The chemical problem at this site on an Actinomycetes acyl carrier protein was how to grip a surface crowded with glutamates. Carboxylates are well solvated, so a binder has to repay the water it displaces, and only a small nonpolar patch lay among them. All structures and binding effects described here came from computation, and none was measured.

Target sequence: MDGNTIERRTDRLETLRGMIAAVLEIEPEELTDEGQFGEEYDADSLSAIEILSRIDKEFGVEIPTAEVERMDNLVHVYDIVAEYAHWDAR

Starting antibody Fv: VH: EVQLVESGGGLVQPGGSLRLSCAASGFTDSRNRYHWVRQAPGKGLEWVAYIYAYYKLIYYADSVKGRFTISADTSKNTAYLQMNSLRAEDTAVYYCARGELPPNSFARVFDYWGQGTLVTVSS VL: DIQMTQSPSSLSASVGDRVTITCRASQSIKDRLAWYQQKPGKAPKLLIYSATSLQSGVPSRFSGSRSGTDFTLTISSLQPEDFATYYCQQYKTRRQLTFGQGTKVEIK

Folding the sequences together gives this model.
């Protein structure tokens, strides 16, 4: 992974951190990369729907609601968004 | 040395506008977060607004929603409070405040305060 | 909305006295409570965070405690420099930060 790819991943991950933290009403620093949304931050299905809506607005990516079950921490959300947005080669 | 310096206070008529500035120096955190807290003469403290510039997070107290706008210029380490449609009850000393960055979660408590700038709204 | 009820509104005490100030939250805020001291003409100064944790540089005569939604600031032996107004602040969520109304401590 080169320096430009690492910088883009970092920027994208932090954008998602801010977005998810806003939905969960916590500080971005409280949201760890692997912290479980439901267990640690009391996330529910309405939180997941709001996160999908914000991802679409921010990145122009429509993610099927079936993916919600995999959206249980920040890194997993990043991986799903990267898959649907085709970020892995950029 | 860590400092917060407010400026832009003054006398203004009801319905008027003022813009406050908060210049920050000595902080190691480039992500820039700021609170405004006000204190009417002889009264207690009232939280007004919050910005976390890096994440573009902004919140307002109900008493100022729609009239006040908080913003920040991260390249200048400066926050602003644009106050429109000012009312007599907005008369107060306005403080800029910040907390230290994690791990202590001080972002929501205020261990750094400026000296305050007085806003007087009077005919 | 979370309301903070601070009592008393003022008190008078002698140097050396034990002083107790109380804040009650209208609902659970866990330990997300801070105490501030403000002297006339000055900005507030943080004393206690997380209900019980003493901020660096604050004298050990200051302490905080919690019982459910009741929070207490204690000054174990009042000093002349402790003449000030004290505020509690809840910070459970960042979209609503609320201060108590303040307690003015006057030294006899």
């Amino acid at each position: 992974m080169d320096g430009n790819t690492i910088e883009r991943r970092t920027d994208r991950l932090e954008t998602l951190r801010g977005m998810i933290a806003a939905v969960l009403e916590i500080e971005p620093e409280e949201l760890t990369d692997e912290g479980q949304f439901g267990e640690e931050y009391d996330a529910d299905s309405l939180s997941a729907i709001e996160i999908l809506s914000r991802i679409d607005k921010e990145f122009g990516v429509e993610i099927p609601t079936a993916e919600v079950e995999r959206m249980d921490n920040l890194v997993h959300v990043y991986d799903i968004v990267a898959e649907y947005a085709h970020w892995d080669a950029r | 040395e860590v400092q917060l310096v407010e400026s832009g206070g003054g006398l203004v008529q009801p319905g008027g506008s003022l813009r406050l500035s908060c210049a920050a120096s000595g902080f190691t955190d480039s992500r820039n977060r700021y609170h405004w807290v006000r204190q009417a003469p002889g009264k207690g403290l009232e939280w007004v607004a919050y910005i976390y510039a890096y994440y573009k997070l902004i919140y307002y107290a109900d008493s100022v929603k729609g009239r006040f706008t908080i913003s920040a210029d991260t390249s200048k380490n400066t926050a602003y409070l644009q106050m429109n449609s000012l009312r007599a009850e907005d008369t107060a000393v306005y403080y800029c405040a910040r907390g230290e960055l994690p791990p202590n979660s001080f972002a929501r408590v205020f261990d750094y305060w400026g000296q305050g700038t007085l806003v007087t709204v009077s005919s | 909305d979370i309301q903070m009820t601070q009592s008393p509104s003022s008190l008078s005490a002698s140097v050396g006295d034990r002083v107790t100030i109380t804040c009650r939250a209208s609902q659970s805020i866990k330990d997300r409570l801070a105490w501030y001291q403000q002297k006339p003409g000055k900005a507030p100064k943080l004393l206690i965070y997380s209900a019980t944790s003493l901020q660096s540089g604050v004298p050990s005569r200051f302490s905080g405690s919690r019982s459910g939604t009741d929070f207490t600031l204690t000054i174990s032996s009042l000093q002349p420099e402790d003449f000030a107004t004290y505020y509690c602040q809840q910070y459970k969520t960042r979209r609503q930060l609320t201060f108590g109304q303040g307690t003015k401590v006057e030294i006899k």

H: and L: mark the binder's heavy and light chains, each numbered sequentially, and target residues have no prefix. The parent sequence means the best design at that point.

In the starting model, H:Arg33, H:Arg108, L:Arg94 and L:Arg95 formed salt bridges along the stretch from Glu25 to Glu30. In CDR-H2, H:Tyr50, H:Tyr52 and H:Tyr55 hydrogen-bonded to Glu27, Glu29 and Glu14, respectively.

## Mutant 1

H:Arg108Tyr, L:Arg94Phe and L:Arg95His were computed against the starting sequence, and came out strongly negative for binding. H:Arg108 had paired with Glu27 and Glu30, L:Arg94 with Glu27, and L:Arg95 with Glu25. The mutant could not be placed reliably, plausibly because so much complementary charge went at once.

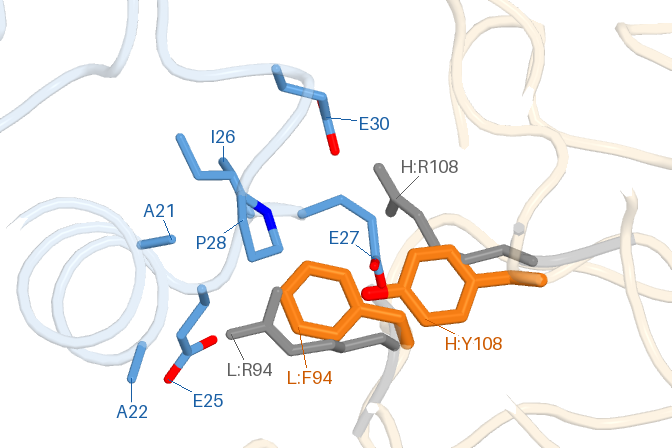
L:Arg94Phe and H:Arg108Tyr are overlaid on the parent pose near Ile26, Glu27 and Glu30, with old side chains gray, new ones orange and target residues blue. The close-ups each come from a single predicted structure, whose polar contacts are dashed; the text goes by what most predictions agree on, which may be fewer bonds.

## Mutant 2

For H:Arg31Leu, H:Tyr59Phe and H:Pro102Val, the prediction amounted to a setback. H:Arg31 had only grazed Glu14, H:Tyr59 had brushed Ala22, and H:Pro102 had no stable partner. Those marginal contacts did not explain the loss, and the mutant's pose was uncertain.

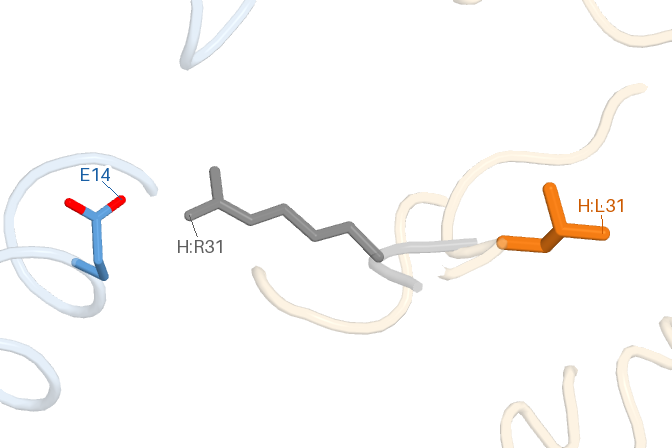
H:Arg31Leu is overlaid on the parent pose beside Glu14.

## Mutant 3

Carrying H:Ser105Gly, H:Phe106Arg and L:Arg94Asn, the Fv was predicted to be a stronger binder, and it became the parent sequence. In CDR-L3, L:Arg94 had paired with Glu27 and bonded to the backbone of Ala21 and Ile26. Asparagine kept the Ile26 bond, hydrogen-bonded to Glu27 and made a main-chain-to-main-chain bond with Glu25, against which L:Thr93 now packed. The new CDR-H3 residues only brushed Glu30. A shorter side chain may have let CDR-L3 settle closer, though no substitution was tested alone.

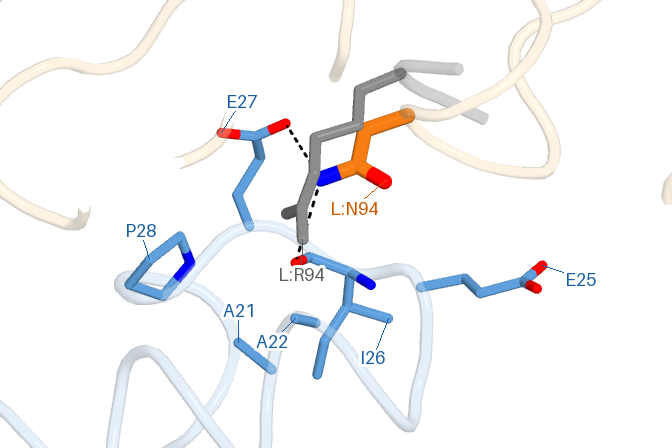
L:Arg94Asn is shown with Ala21, Glu25, Ile26 and Glu27.

## Mutant 4

On H:Gly99Arg, H:Pro102Leu and L:Arg95Lys, the computed call was no real difference, so the parent sequence stayed. H:Arg99 reached Glu27, where glycine had made no lasting contact, and H:Leu102 remained disengaged. L:Lys95 kept the Glu25 salt bridge and avoided the like charge of Arg54, but lost arginine's bond to the Ala22 backbone. Gains and losses may have cancelled.

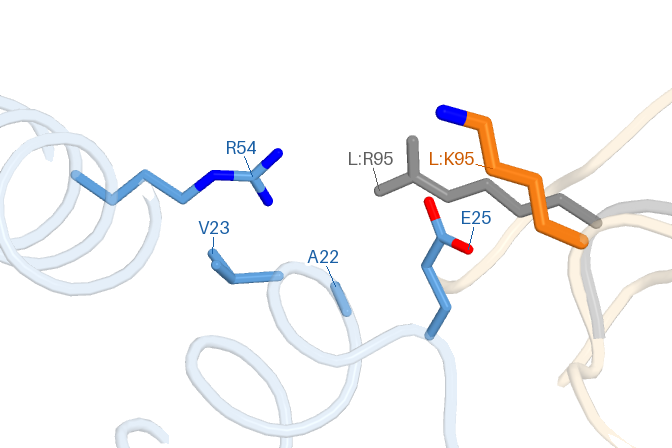
L:Arg95Lys is shown with Ala22, Glu25 and Arg54.

## Mutant 5

Where H:Tyr54Leu, H:Leu57Tyr and L:Asn94Lys were made, predicted affinity fell sharply. H:Tyr54 had been peripheral, but H:Leu57 had rested on Ala22 and Pro28, and L:Asn94 had bonded along Glu25 to Glu27. No dependable pose emerged. Tyrosine may have crowded the nonpolar patch, or lysine may have failed to reproduce the amide's geometry.

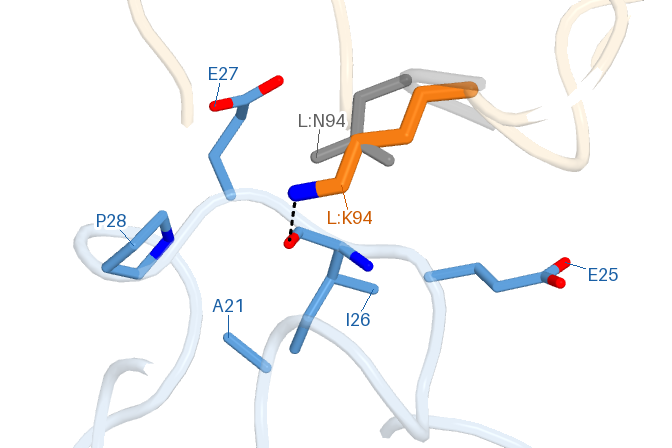
L:Asn94Lys appears beside Glu25, Ile26 and Glu27.

## Mutant 6

Given H:Arg33Pro, H:Gly99Arg and H:Pro102Leu, modelled binding rose greatly, and all three were carried forward. H:Arg33 in CDR-H1 had paired with Glu29, whereas proline merely skimmed Glu27. H:Arg99 now bridged Glu27 and Glu29 from CDR-H3, and H:Leu102 had no steady partner. Elsewhere, H:Arg108 lost its Glu30 salt bridge, and L:Thr93 switched from packing on Glu25 to hydrogen bonding.

Mutant 4 had shared both CDR-H3 substitutions without benefit. Removing H:Arg33 may have freed room for H:Arg99 and relieved repulsion, although L:Arg95Lys could also have masked a gain in that earlier mutant.

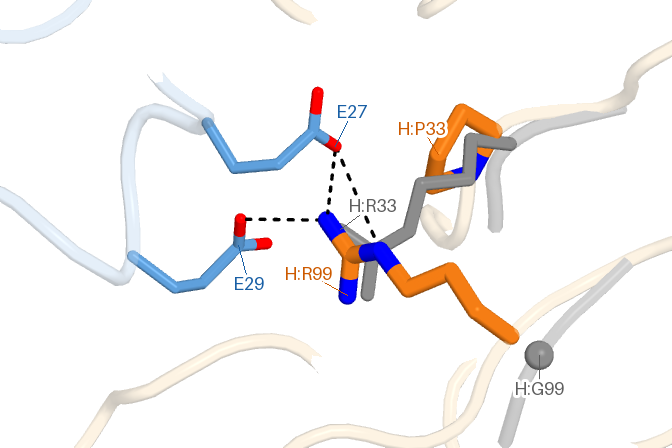
H:Arg33Pro and H:Gly99Arg are shown with Glu27 and Glu29.

## Mutant 7

H:Arg106Tyr, L:Lys92Thr and L:Arg95Lys, computed against the parent sequence, were strongly negative for binding. H:Tyr106 packed on Glu30, which arginine had only grazed, and L:Thr92 lost a faint contact with Asp42. L:Lys95 paired with Glu25 but gave up the Ala22 backbone bond. The L:Lys30 salt bridge to Asp42 also went, as did the hydrogen bonds from L:Thr93 and L:Asn94 to Glu25. New H:Arg108 salt bridges apparently could not offset the loosened light chain.

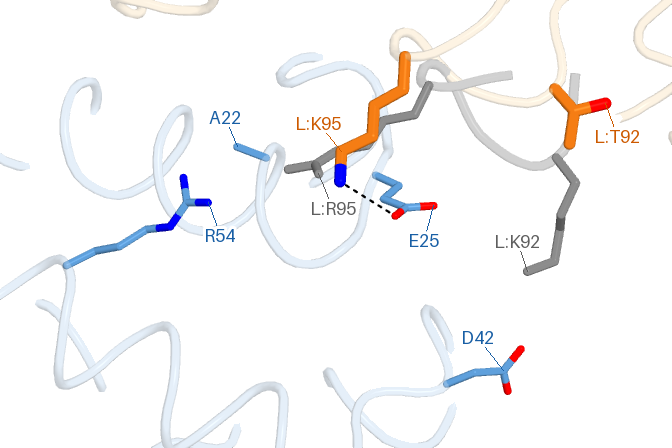
L:Arg95Lys and L:Lys92Thr appear with Ala22, Glu25, Asp42 and Arg54.

## Mutant 8

H:Tyr50Arg, H:Tyr52Arg and H:Tyr54Ser added up to a large predicted setback. H:Tyr50 had packed on Glu27 and H:Tyr52 on Pro28 and Glu29, each also hydrogen-bonding, while H:Tyr54 had just reached Glu14. The mutant found no convincing pose, suggesting that positive charge could not replace the fit of the rings.

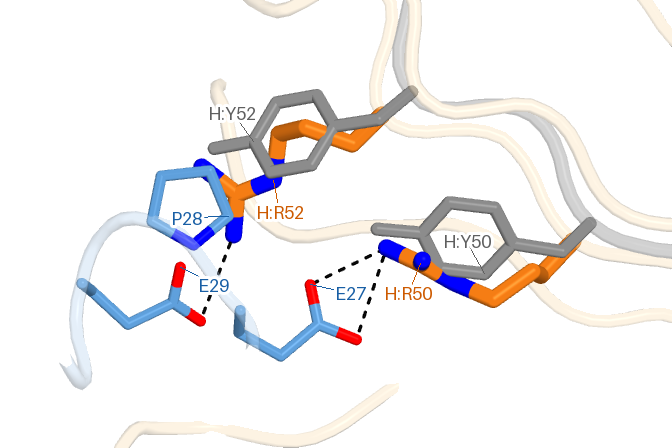
H:Tyr52Arg and H:Tyr50Arg are shown with Glu27, Pro28 and Glu29.

## Mutant 9

With H:Tyr55Asp, H:Leu57Phe and L:Thr93Ser, the Fv was expected to be a much weaker binder than the parent sequence. H:Tyr55 had covered Gly18 and Pro28 while bonding to Glu14, H:Leu57 had leaned on Pro28, and L:Thr93 had bonded to Glu25. The new pose was unreliable, but aspartate would probably uncover that patch and repel Glu14.

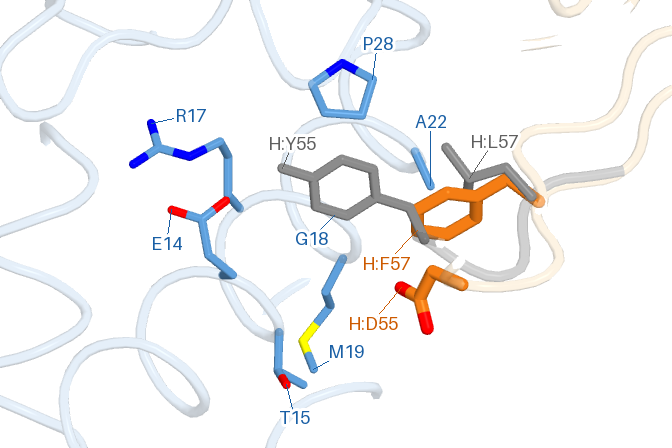
H:Tyr55Asp and H:Leu57Phe are overlaid on the parent pose near Glu14, Gly18, Ala22 and Pro28.

## Mutant 10

For H:Glu100Phe, H:Pro103Glu and L:Gln96Arg, the computed call was better, making this the parent sequence. None of these positions held a steady target contact before or after. L:Thr93 returned from hydrogen bonding to packing on Glu25, H:Leu101 stopped packing on Glu29, and L:Arg32 lost a salt bridge to Glu30. The contacts did not explain the gain, which might reflect loop conformation.

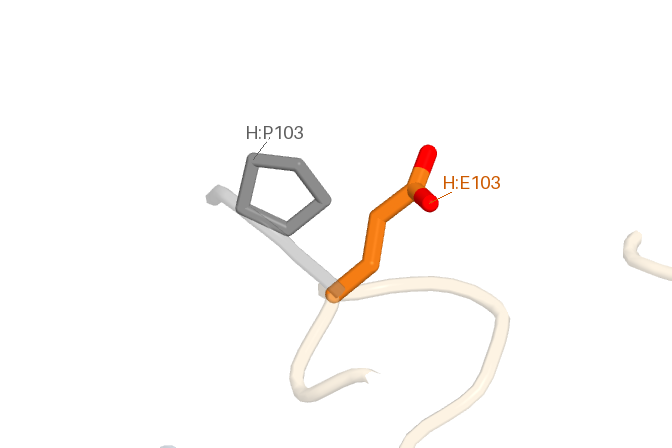
H:Pro103Glu is shown with the old binder overlaid on the new pose and no target residue near enough to draw.

## Mutant 11

Once H:Arg31Glu, H:Tyr52Trp and H:Tyr59Gly were made, modelled affinity dropped steeply. H:Arg31 and H:Tyr59 had lightly touched Glu29 and Ala22, respectively, while H:Tyr52 had sat on Pro28 and Glu29. With no trustworthy pose, possible causes included losing the hydroxyl that bonded to Glu29 and placing a new carboxylate near that residue.

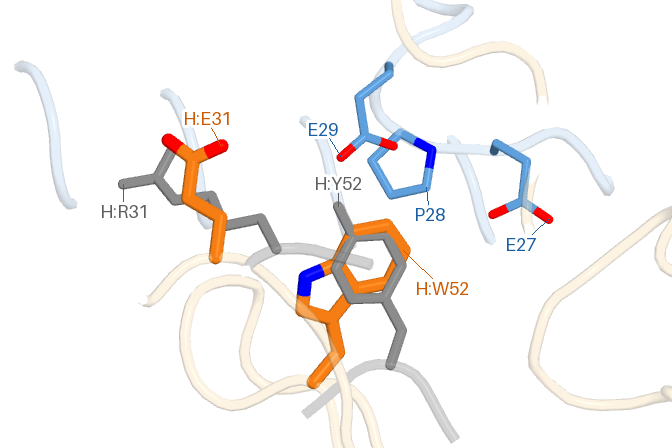
H:Tyr52Trp and H:Arg31Glu appear with Glu27, Pro28 and Glu29.

## Mutant 12

Given H:Ala107Phe, L:Thr93Val and L:Arg95Phe, predicted binding fell far below that of the parent sequence. H:Ala107 had fitted against Glu27 and Glu30, whereas phenylalanine lay on Glu29. L:Val93 scarcely reached Glu25, and L:Phe95 still packed there but lacked the Ala22 bond. L:Asn94 lost its hydrogen bonds to Glu25, Ile26 and Glu27 and bonded to Glu30 instead, suggesting that the interface had shifted out of register.

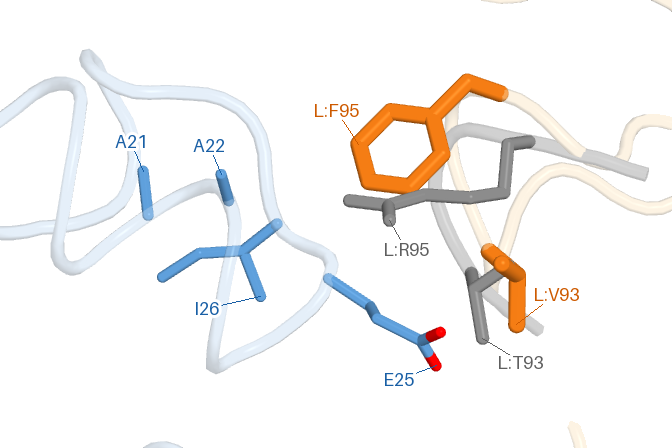
L:Arg95Phe and L:Thr93Val are shown with Ala21, Ala22, Glu25 and Ile26.

## Mutant 13

H:Tyr52Arg, H:Tyr55His and H:Arg99Lys were computed to be strongly negative for binding. H:Arg52 kept contact with Pro28 and paired with Glu27 and Glu29. H:His55 retained the Glu14 hydrogen bond but no longer packed on that residue, and H:Lys99 held Glu29 without Glu27. The new ion pairs seemingly did not repay the loss of tyrosine packing and the bridging guanidinium of H:Arg99.

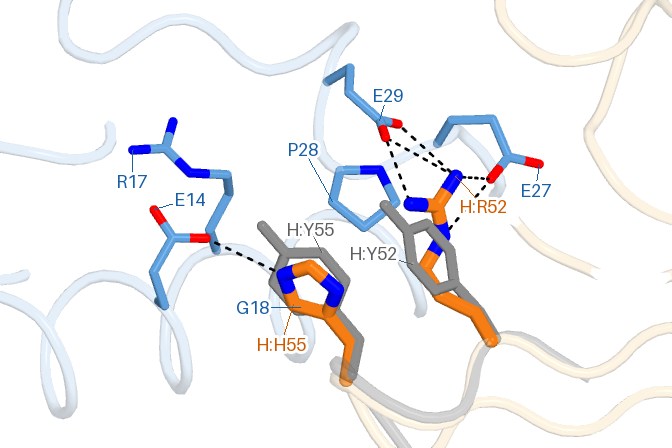
H:Tyr55His and H:Tyr52Arg appear with Glu14, Gly18, Glu27, Pro28 and Glu29.

## Mutant 14

The prediction for H:Tyr52Asn, H:Arg108Ser and L:Arg95His was a major setback. H:Asn52 only skimmed Glu27 and Pro28, giving up tyrosine's hold on Glu29. H:Ser108 lost the Glu30 salt bridge, and L:His95 stayed against Glu25 without bonding to Ala22. Each replacement was probably too short to do its predecessor's job.

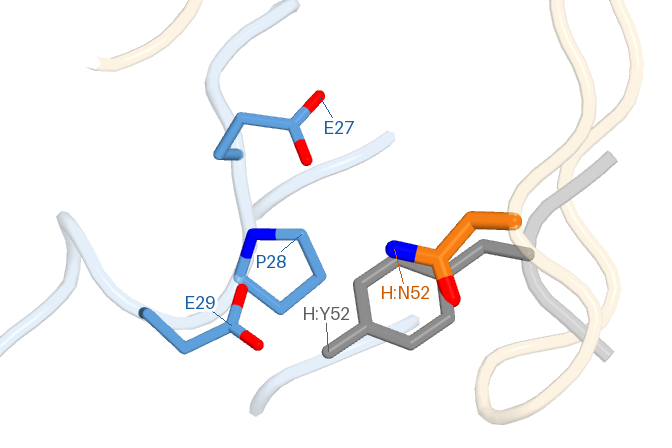
H:Tyr52Asn is shown beside Glu27, Pro28 and Glu29.

## Mutant 15

Carrying H:Tyr50Asn, H:Tyr52Asn and H:Arg108Lys, the Fv was predicted to bind far more weakly. H:Asn50 lost hold of Glu27, H:Asn52 made only glancing contacts, and L:Asn94 lost its Glu27 bond. H:Lys108 preserved the Glu30 salt bridge and H:Arg31 gained one with Glu14, so the missing tyrosines were the likelier cause.

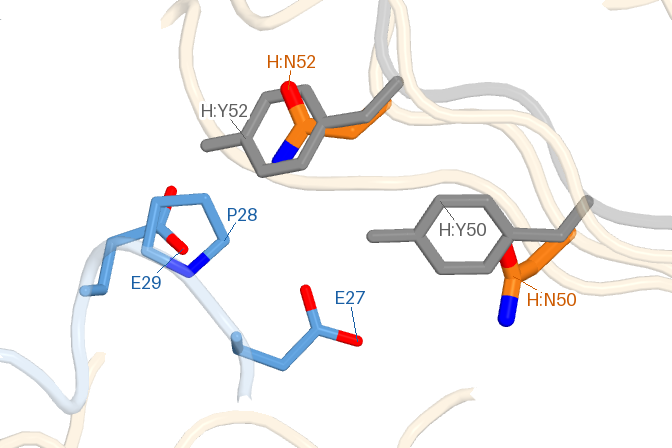
H:Tyr52Asn and H:Tyr50Asn appear with Glu27, Pro28 and Glu29.

## Mutant 16

On H:Arg99Gly, H:Arg106Phe and L:Asn94Leu, the computed call was far worse. H:Arg106 had no stable contact, but glycine removed the side chain bridging Glu27 and Glu29, and leucine lacked the amide that had bonded to Ile26 and Glu27. Either loss might explain why the complex could not be modelled with confidence.

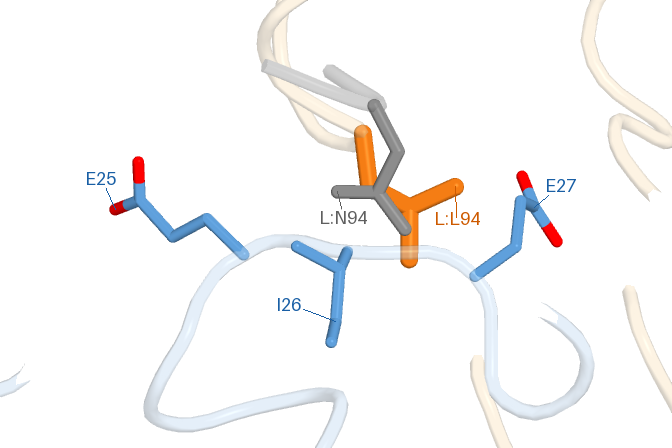
L:Asn94Leu is shown with Glu25, Ile26 and Glu27.

## What the predictions favored

The best design was mutant 10, predicted to bind far better than the start. It combined H:Arg33Pro, H:Gly99Arg, H:Glu100Phe, H:Pro102Leu, H:Pro103Glu, H:Ser105Gly, H:Phe106Arg, L:Arg94Asn and L:Gln96Arg.

Final sequence: VH: EVQLVESGGGLVQPGGSLRLSCAASGFTDSRNPYHWVRQAPGKGLEWVAYIYAYYKLIYYADSVKGRFTISADTSKNTAYLQMNSLRAEDTAVYYCARRFLLENGRARVFDYWGQGTLVTVSS VL: DIQMTQSPSSLSASVGDRVTITCRASQSIKDRLAWYQQKPGKAPKLLIYSATSLQSGVPSRFSGSRSGTDFTLTISSLQPEDFATYYCQQYKTNRRLTFGQGTKVEIK

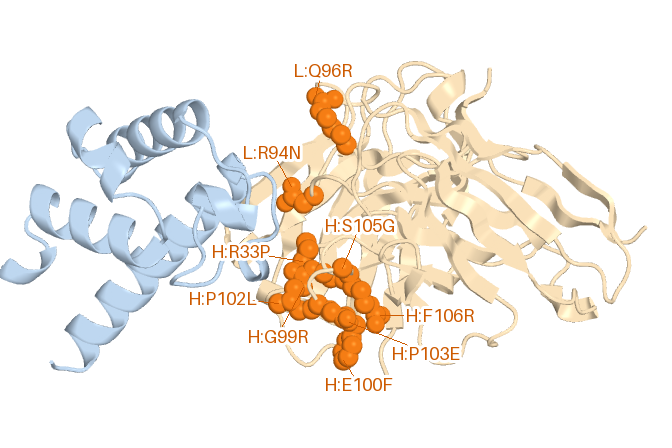
The final complex is shown with the target pale blue, the binder pale orange and side chains that differ from the start as orange spheres.

The predictions favored positive charge in specific places: H:Arg99 between Glu27 and Glu29, H:Arg108 at Glu30 and L:Lys30 at Asp42. In CDR-H2 they favored rings that both packed and hydrogen-bonded, namely H:Tyr50, H:Tyr52 and H:Tyr55, with aliphatic H:Leu57 on Pro28. Small H:Ala107 fitted against Glu27 and Glu30, and H:Leu102 lay on Glu29 in the final model. In CDR-L3 they favored hydrogen bonds to the target backbone from L:Asn94 and L:Arg95, with L:Thr93 against Glu25.

Since substitutions always came in groups, these single-position preferences remained inferences. On the computed evidence, the things to avoid were trading the bonding tyrosines for arginine or small polar residues, adding bulk at H:Leu57 or H:Ala107, placing carboxylates beside Glu14 or Glu29, and giving up either the H:Arg99 bridge or the hold of CDR-L3 on the target backbone.